# Shaping a minibinder against an Xre/MbcA/ParS-like antitoxin

Our target is an antitoxin Xre/MbcA/ParS-like toxin-binding domain-containing protein from Gammaproteobacteria.

Here is the target sequence: MSDDKQQQALTDITRAVMNLLENWKLDNSTMHEILAMPKEVRPRNFAHFRAGKAVFPNDPNVLRRSQYLLRIADALRTAYPMNPKMSGRWIHQPQRRFGGRTPISMILDQGETGLVTVLSELDCTFAWDCTGSRAVSAAK

And here is our starting minibinder, 82 residues long: SSPEEELERLFDELIEAAKRGDRRAMRRTIRRIERFIARNYGEEASLFFWLFAYNVMEDLRRGRYERFRDEFRSFFDMLRDQ

Co-folded model of the target and the binder:
Amino acid sequence: MSDDKQQQALTDITRAVMNLLENWKLDNSTMHEILAMPKEVRPRNFAHFRAGKAVFPNDPNVLRRSQYLLRIADALRTAYPMNPKMSGRWIHQPQRRFGGRTPISMILDQGETGLVTVLSELDCTFAWDCTGSRAVSAAK
Amino acid sequence: SSPEEELERLFDELIEAAKRGDRRAMRRTIRRIERFIARNYGEEASLFFWLFAYNVMEDLRRGRYERFRDEFRSFFDMLRDQ
């Protein structure tokens, strides 16, 4: 991929992911942790990402976290079409399948594994892709 | 059939699921599309597919099916140029 195409991709990723994280009403410190941002990125840098004045680093962990976040956002929008308020509420609500923990706390505690688990539970909870095994085992 | 033809069939399937309000079929078909893209165009293309989906699925949800088809074709042209 050319440098110009890579820079445009980072711009588009940053815009989309900042939009979805804002919909979830997360503070900058939480966003930083969820994205596995390198230490050089400070929580205050998120104002620049939000304003379109900077892009996410080209970091494999940040991009992989971004991909899972985009997948979760798509699943929530399919579950709650035309209702972003309900999708934002779900990510903060205690879930019985998580032992009373919230999807956000799962993601903060378990990182990428937490993202995979949340995505699998969305697919299983809404009966979109239950393959006959528990969503917890699919997340492994 | 060609990868283009199979991807077109999958996108037609997605549109038909949306027309009948079948969210389960929509989600299943989106995942099949992503897996097909990853297999045929690589894992980087999967990220771009989810970025595409985040940006354009609203057109599908609002019933703007021809606009959605145009957006898909633009995305697919970008994949082939890789």

Every structure and outcome we discuss is computed, so the rankings reflect predicted interfaces and no measured affinity.

## Round 1: R23T+R62W

We begin with R23T+R62W, which ranks far lower than the parent, our name for the best design so far. In the parent, Arg23 on helix 2 rests against the target's Thr78 and Pro81 and hydrogen-bonds to its Ala79 backbone, while Arg62 on helix 3 meets target Met82. The variant cannot be placed reliably on the target, so we can't tell which loss matters. We keep the starting design.

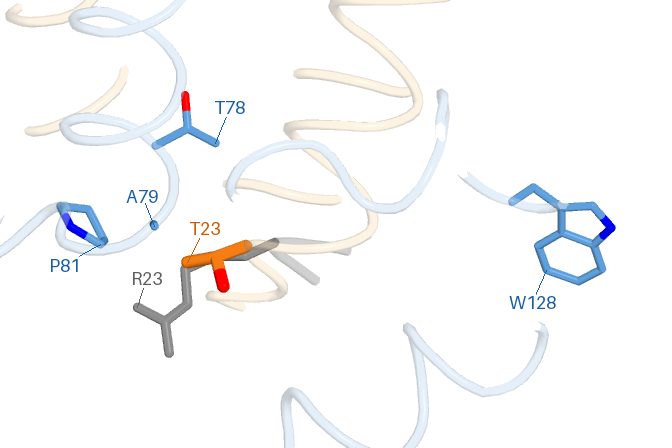
R23T near target Thr78, Ala79 and Pro81, with the old side chain in gray, the new one in orange and target residues in blue. Only one of the repeated predictions is pictured each time, with dashes for its possible hydrogen bonds; a bond that most other predictions lack is treated as absent in the text.

## Round 2: F48A+D81K

F48A+D81K is predicted to weaken binding sharply. The binder's Phe48, on helix 3, lies against target Met1 and Ala9, and its Asp81, on helix 4, just grazes target Lys5. Alanine removes the ring and lysine brings like charges together. Either could hurt, but the variant's geometry is too uncertain to check.

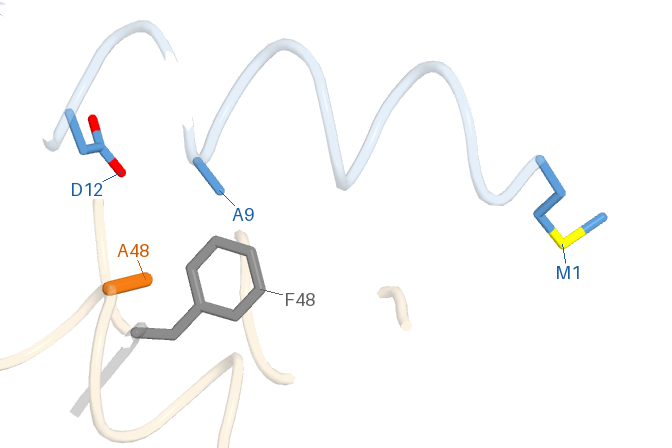
F48A beside target Met1, Ala9 and Asp12.

## Round 3: R23S+F48M

With R23S+F48M, the design is predicted to bind much worse, and no convincing complex emerges. Serine probably lacks arginine's reach toward target Ala79 and Pro81. Methionine keeps binder position 48 hydrophobic, but offers target Met1 and Ala9 a flexible chain in place of a flat ring.

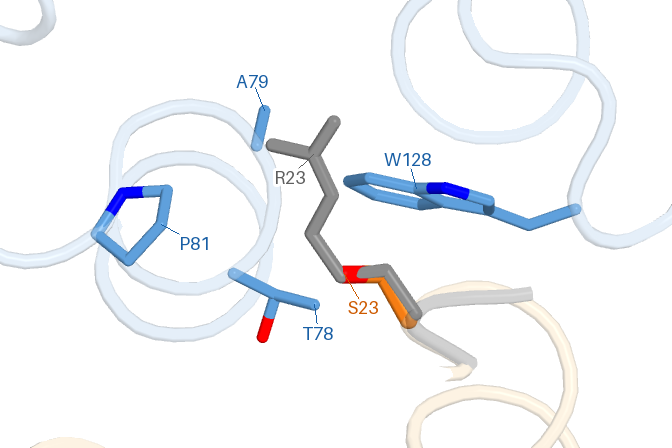
R23S overlaid on the parent's pose, near target Thr78, Ala79 and Pro81.

## Round 4: L51A+Y54R

Next comes L51A+Y54R, which ranks far lower. On helix 3, the parent's Leu51 covers target Asp12 and Ile13. Its Tyr54 nestles among the target's Ala16, Asn19, Leu20, Leu70, Ala73 and Arg77, hydrogen-bonding to Asn19, Arg77 and the Leu20 backbone. Arginine would bring a positive charge into a largely nonpolar site already bordered by one. That seems a poor match, though we have two substitutions and no dependable model of the result.

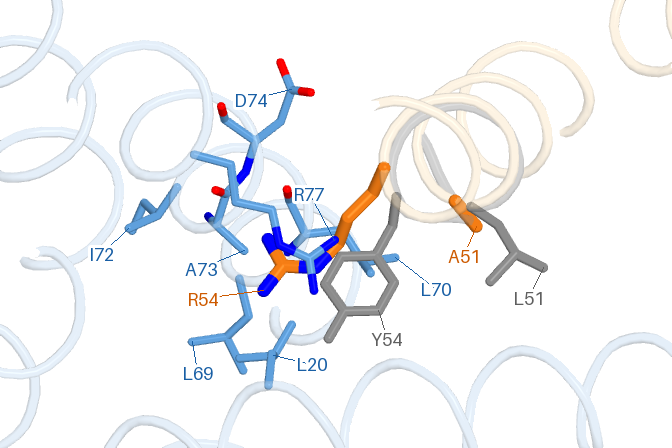
L51A+Y54R superimposed on the parent's pose, with target residues including Leu20, Leu70, Ala73 and Arg77.

## Round 5: E44F

E44F, on its own, is predicted to weaken binding greatly. The binder's Glu44, on helix 3, only brushes target Met1, and the variant has no well-defined placement. The contacts don't explain so large a drop, but notice that a light contact is no guarantee of a tolerant position.

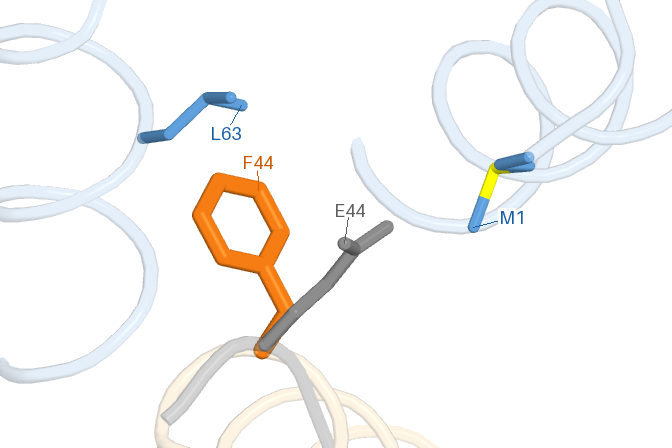
E44F laid onto the parent's pose, near target Met1 and Leu63.

## Round 6: R23Q+E43S

R23Q+E43S ranks far below the parent. Glutamine can donate hydrogen bonds, but is shorter than the arginine that reaches the target's Ala79 backbone. Serine replaces a helix 3 glutamate in marginal contact with target Gln67. With the variant's docking unresolved, we can't divide the blame.

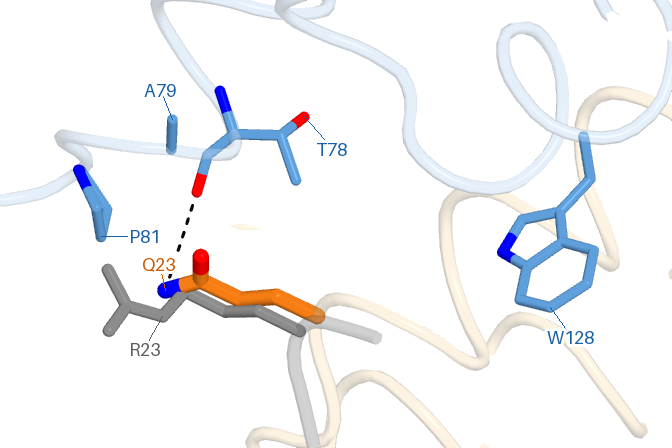
R23Q alongside target Thr78, Ala79, Pro81 and Trp128.

## Round 7: M57S

The M57S variant is predicted to bind worse. Met57, on the binder's helix 3, skims target Asp74, whereas serine forms a hydrogen bond to target Arg77. So we gain a hydrogen bond and still lose ground. Perhaps methionine's nonpolar bulk, or its greater preference for helices, is worth more here.

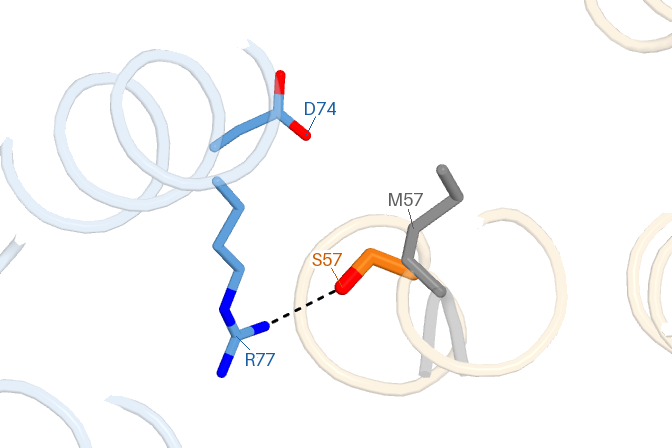
M57S with target Asp74 and Arg77.

## Round 8: R24M+F48Y

For R24M+F48Y, the prediction is much weaker binding, with no trustworthy arrangement of the two chains. The parent's Arg24, on helix 2, leans on target Ala127 and Trp128 and hydrogen-bonds to the Ala127 backbone, a bond methionine's side chain cannot donate. Tyrosine at binder position 48 adds a hydroxyl near the target's nonpolar Met1 and Ala9. Either change might be responsible.

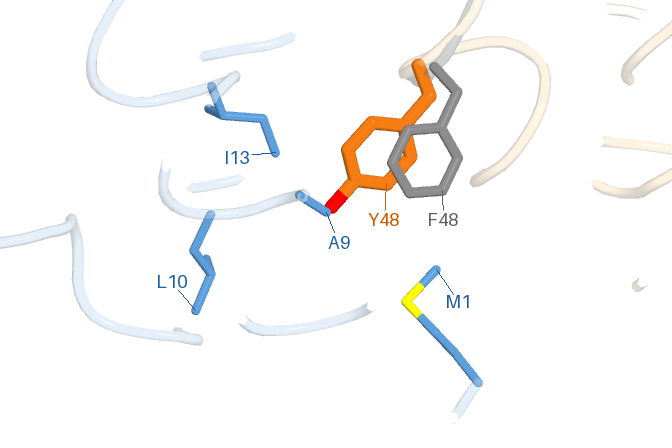
F48Y mapped onto the parent's pose, beside target Met1, Ala9, Leu10 and Ile13.

## Round 9: R27H+F48L

Now take R27H+F48L, which ranks much lower. From helix 2, the parent's Arg27 forms salt bridges with target Asp74 and Asp123 and touches target Ala75. Histidine is shorter and mostly neutral, so it would likely give up those bridges, although the modelled complex is too unsure to show this. Meanwhile, leucine removes the ring facing target Ala9.

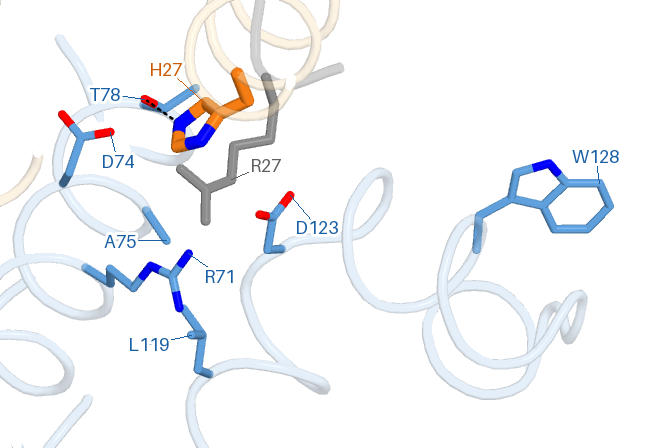
R27H among target residues including Asp74, Ala75, Thr78 and Asp123.

## Round 10: R27L+R62V

R27L+R62V is predicted to bind far worse, so the starting design remains the parent. Leucine offers no charge to the target's Asp74 and Asp123, and valine, a weak helix former, may fall short of its Met82. We get no reliable bound structure. Both replacements of binder Arg27 fit a need for positive charge there, though neither comes alone.

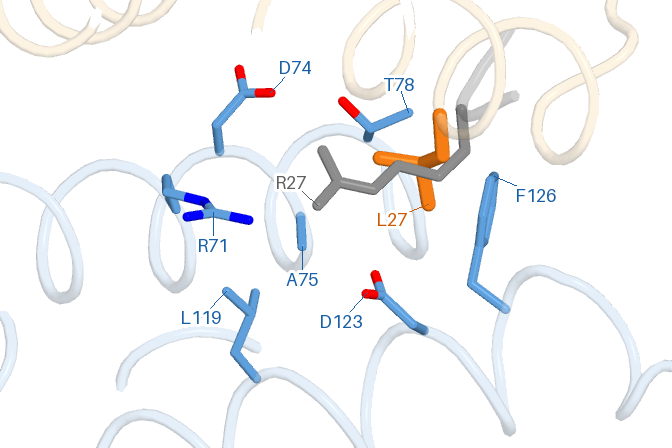
R27L with neighboring target residues, including Asp74, Ala75 and Asp123.

## Round 11: R23Y+A53L

R23Y+A53L is predicted to strengthen binding, and it becomes the parent. The binder's Tyr23 lies against target Pro81, giving up arginine's hydrogen bond to target Ala79. Leu53, on binder helix 3, lightly touches target Asp74, as alanine does, and now target Arg77 too. Elsewhere, binder Tyr54 loses a hydrogen bond to target Arg77, and binder Arg61 loses its salt bridge to target Asp74.

Why might it rank higher despite those losses? Aromatic rings pair well with proline, and leucine may fill space beside the interface. We can't credit either substitution separately.

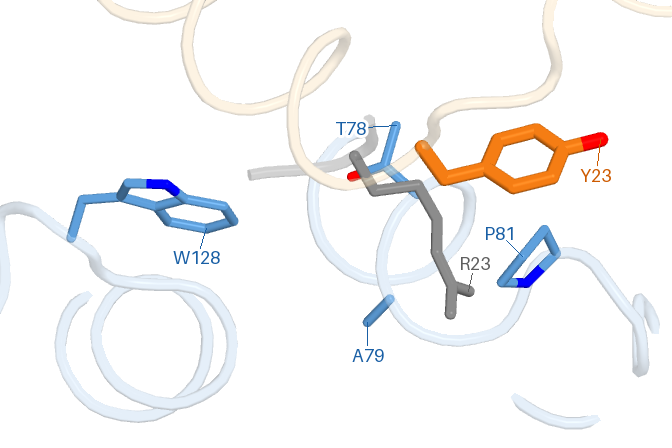
R23Y next to target Thr78, Ala79, Pro81 and Trp128.

## Round 12: L51M

L51M ranks lower than this new parent. Methionine covers the same target residues as leucine, Asp12 and Ile13, and binder Tyr54 even gains a hydrogen bond to target Asn23. The contacts leave the decline unexplained, though ordering a more flexible side chain may carry a cost.

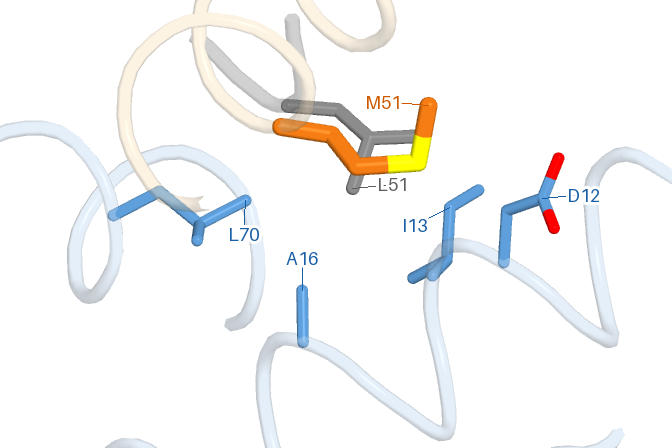
L51M beside target Asp12, Ile13, Ala16 and Leu70.

## Round 13: L47W+M57Q

L47W+M57Q is predicted to weaken binding severely, leaving the binder's position in doubt. The parent's Leu47, on helix 3, fits among target Ile13, Leu63 and Gln67, where tryptophan may be too large. Glutamine also makes binder position 57 polar, near target Asp74 and Arg77. Given the earlier result with serine, that could contribute too.

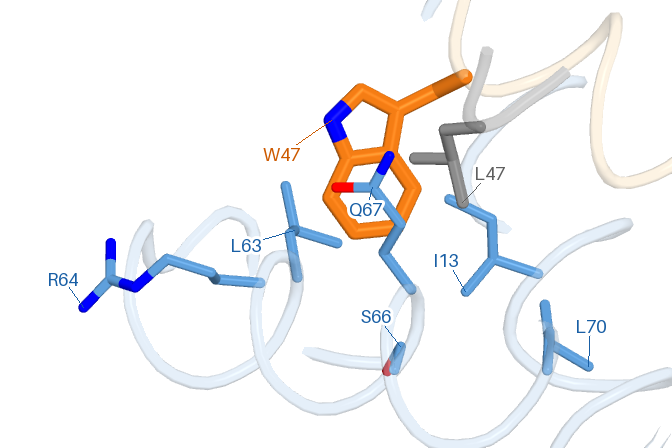
L47W amid target residues including Ile13, Leu63 and Gln67.

## Round 14: F11V

F11V leaves the ranking about the same, and we don't carry it forward. On the binder's helix 1, neither phenylalanine nor valine makes lasting contact with the target. Binder Trp50 loses its contact with target Leu70, with little apparent consequence.

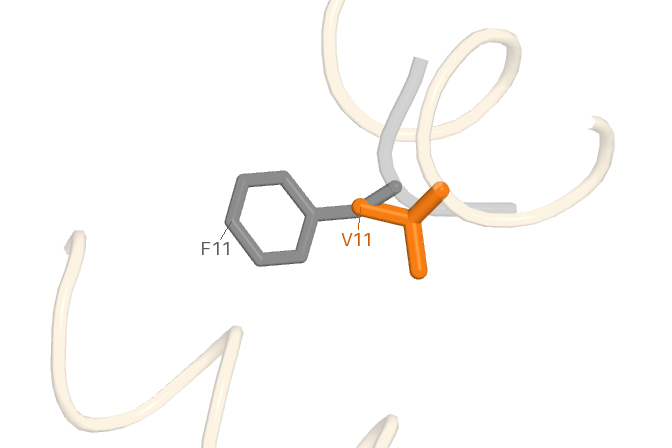
F11V, with no target residue near enough to draw.

## Round 15: M78F

With M78F, the design is predicted to bind better and takes over as the parent. Position 78 lies on the binder's helix 4, and neither side chain touches the target consistently, so direct contacts can't account for the gain. One possibility is that phenylalanine improves packing within the binder and steadies the helices that face the target.

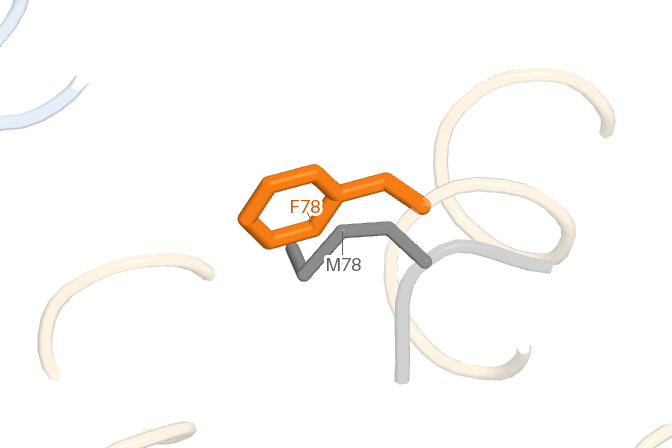
M78F, with no target residue within drawing distance.

## Round 16: L51A+R61D

L51A+R61D ranks roughly level with the parent, which we keep. Binder Ala51 retains target Ile13 but loses target Asp12. Farther along helix 3, Asp61 trades arginine's hydrogen bond to the target's Pro81 backbone for a salt bridge with its Arg77.

Other contacts shift as well. The binder's Arg27, Leu47 and Asn55 pick up packing against target Ala75, Ser66 and Ala16, respectively, while hydrogen bonds to target Leu122, Gln67 and Asn19 disappear. These changes may cancel out. Seeing L51A tolerated makes Y54R the likelier culprit in round 4, although the parent differs and R61D could be compensating.

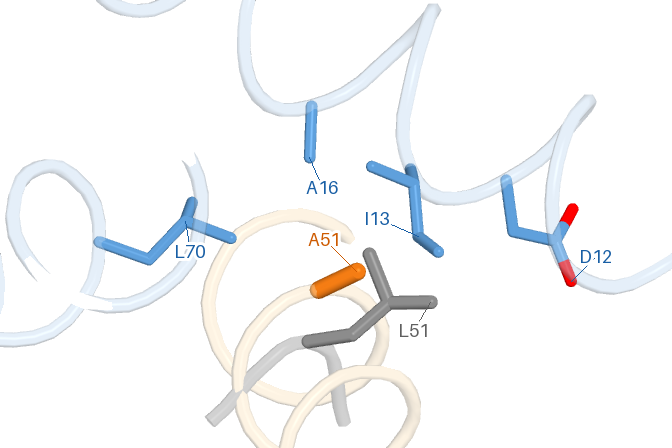
L51A near target Asp12, Ile13, Ala16 and Leu70.

## Round 17: N55L

N55L is predicted to weaken binding. On helix 3, leucine only grazes target Ala16, just as asparagine does, so the added hydrophobic surface seems to buy no packing. Binder Asp81 gains a salt bridge to target Lys5, while binder Arg27 loses its hydrogen bond to the target's Leu122 backbone. Whether that exchange causes the decline is unclear.

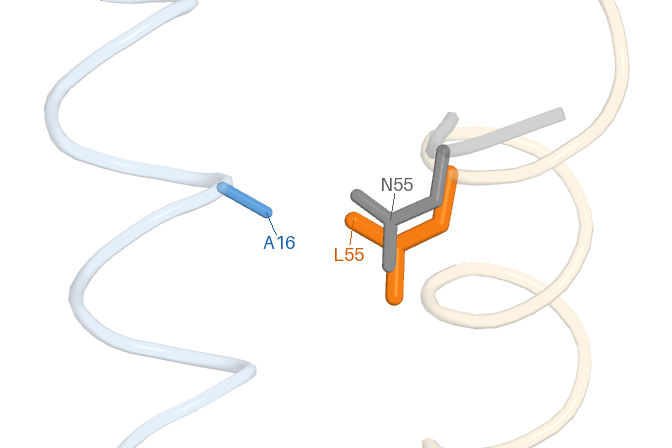
N55L with target Ala16.

## Round 18: Y23W+L47Q

Y23W+L47Q ranks far lower and yields no credible docked model, so the parent stays. In that parent, Tyr23 makes only glancing contact with target Thr78, while Leu47 sits against target Ile13, Leu63 and Gln67. A polar glutamine plausibly suits that largely hydrophobic patch poorly, but the larger ring at binder position 23 may also matter.

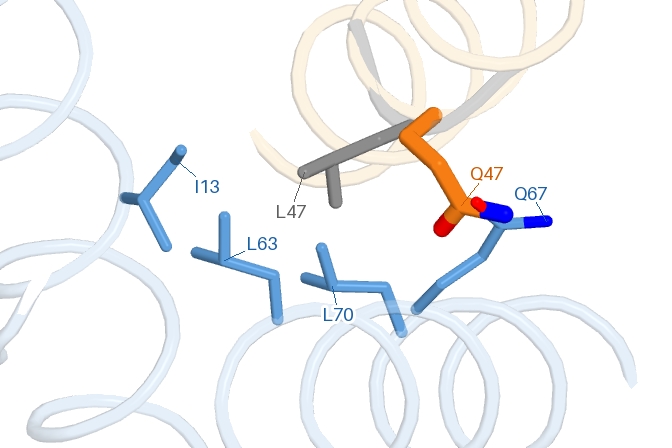
L47Q overlaid on the parent's pose, with target Ile13, Leu63, Gln67 and Leu70.

## R23Y+A53L+M78F together

Our best design carries R23Y+A53L+M78F. It ranks far higher than the start, and its interface is predicted with confidence.

Here is its sequence: SSPEEELERLFDELIEAAKRGDYRAMRRTIRRIERFIARNYGEEASLFFWLFLYNVMEDLRRGRYERFRDEFRSFFDFLRDQ

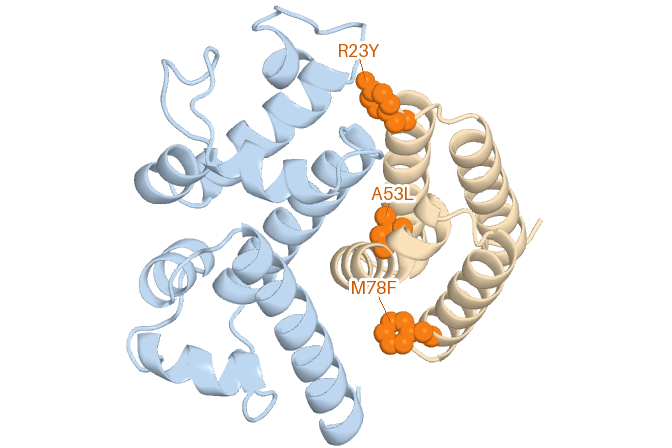
The whole final complex, with the target in pale blue, the binder in pale orange and the side chains changed by R23Y+A53L+M78F as orange spheres.

So what does this target want? The predictions favor hydrophobic and aromatic side chains along the binder's helix 3. There, Leu47 meets target Ile13, Leu63 and Gln67, Phe48 meets target Ala9, and Leu51 covers target Asp12 and Ile13. Binder Trp50, never substituted, spans target Gln67, Leu70, Arg71 and Asp74. Binder Tyr54 combines broad packing with hydrogen bonds to target Asn19 and the Leu20 backbone, and binder Met57 rests on target Arg77.

On helix 2, the favored design keeps Arg27 and Arg31, both forming salt bridges with target Asp123. Binder position 61 appears more adaptable, accepting aspartate when paired with L51A. The predicted gains come from outside the main contacts: Tyr23 with Leu53 at the binder's interface edge, and its Phe78, with no steady target contact.

The predictions disfavor E44F, L51M, N55L and M57S individually. They also caution against replacing the binder's Arg27, Leu47, Phe48 or Tyr54, though that evidence comes entirely from paired substitutions. And they give us no reason to favor a design merely because it gains a hydrogen bond or a salt bridge.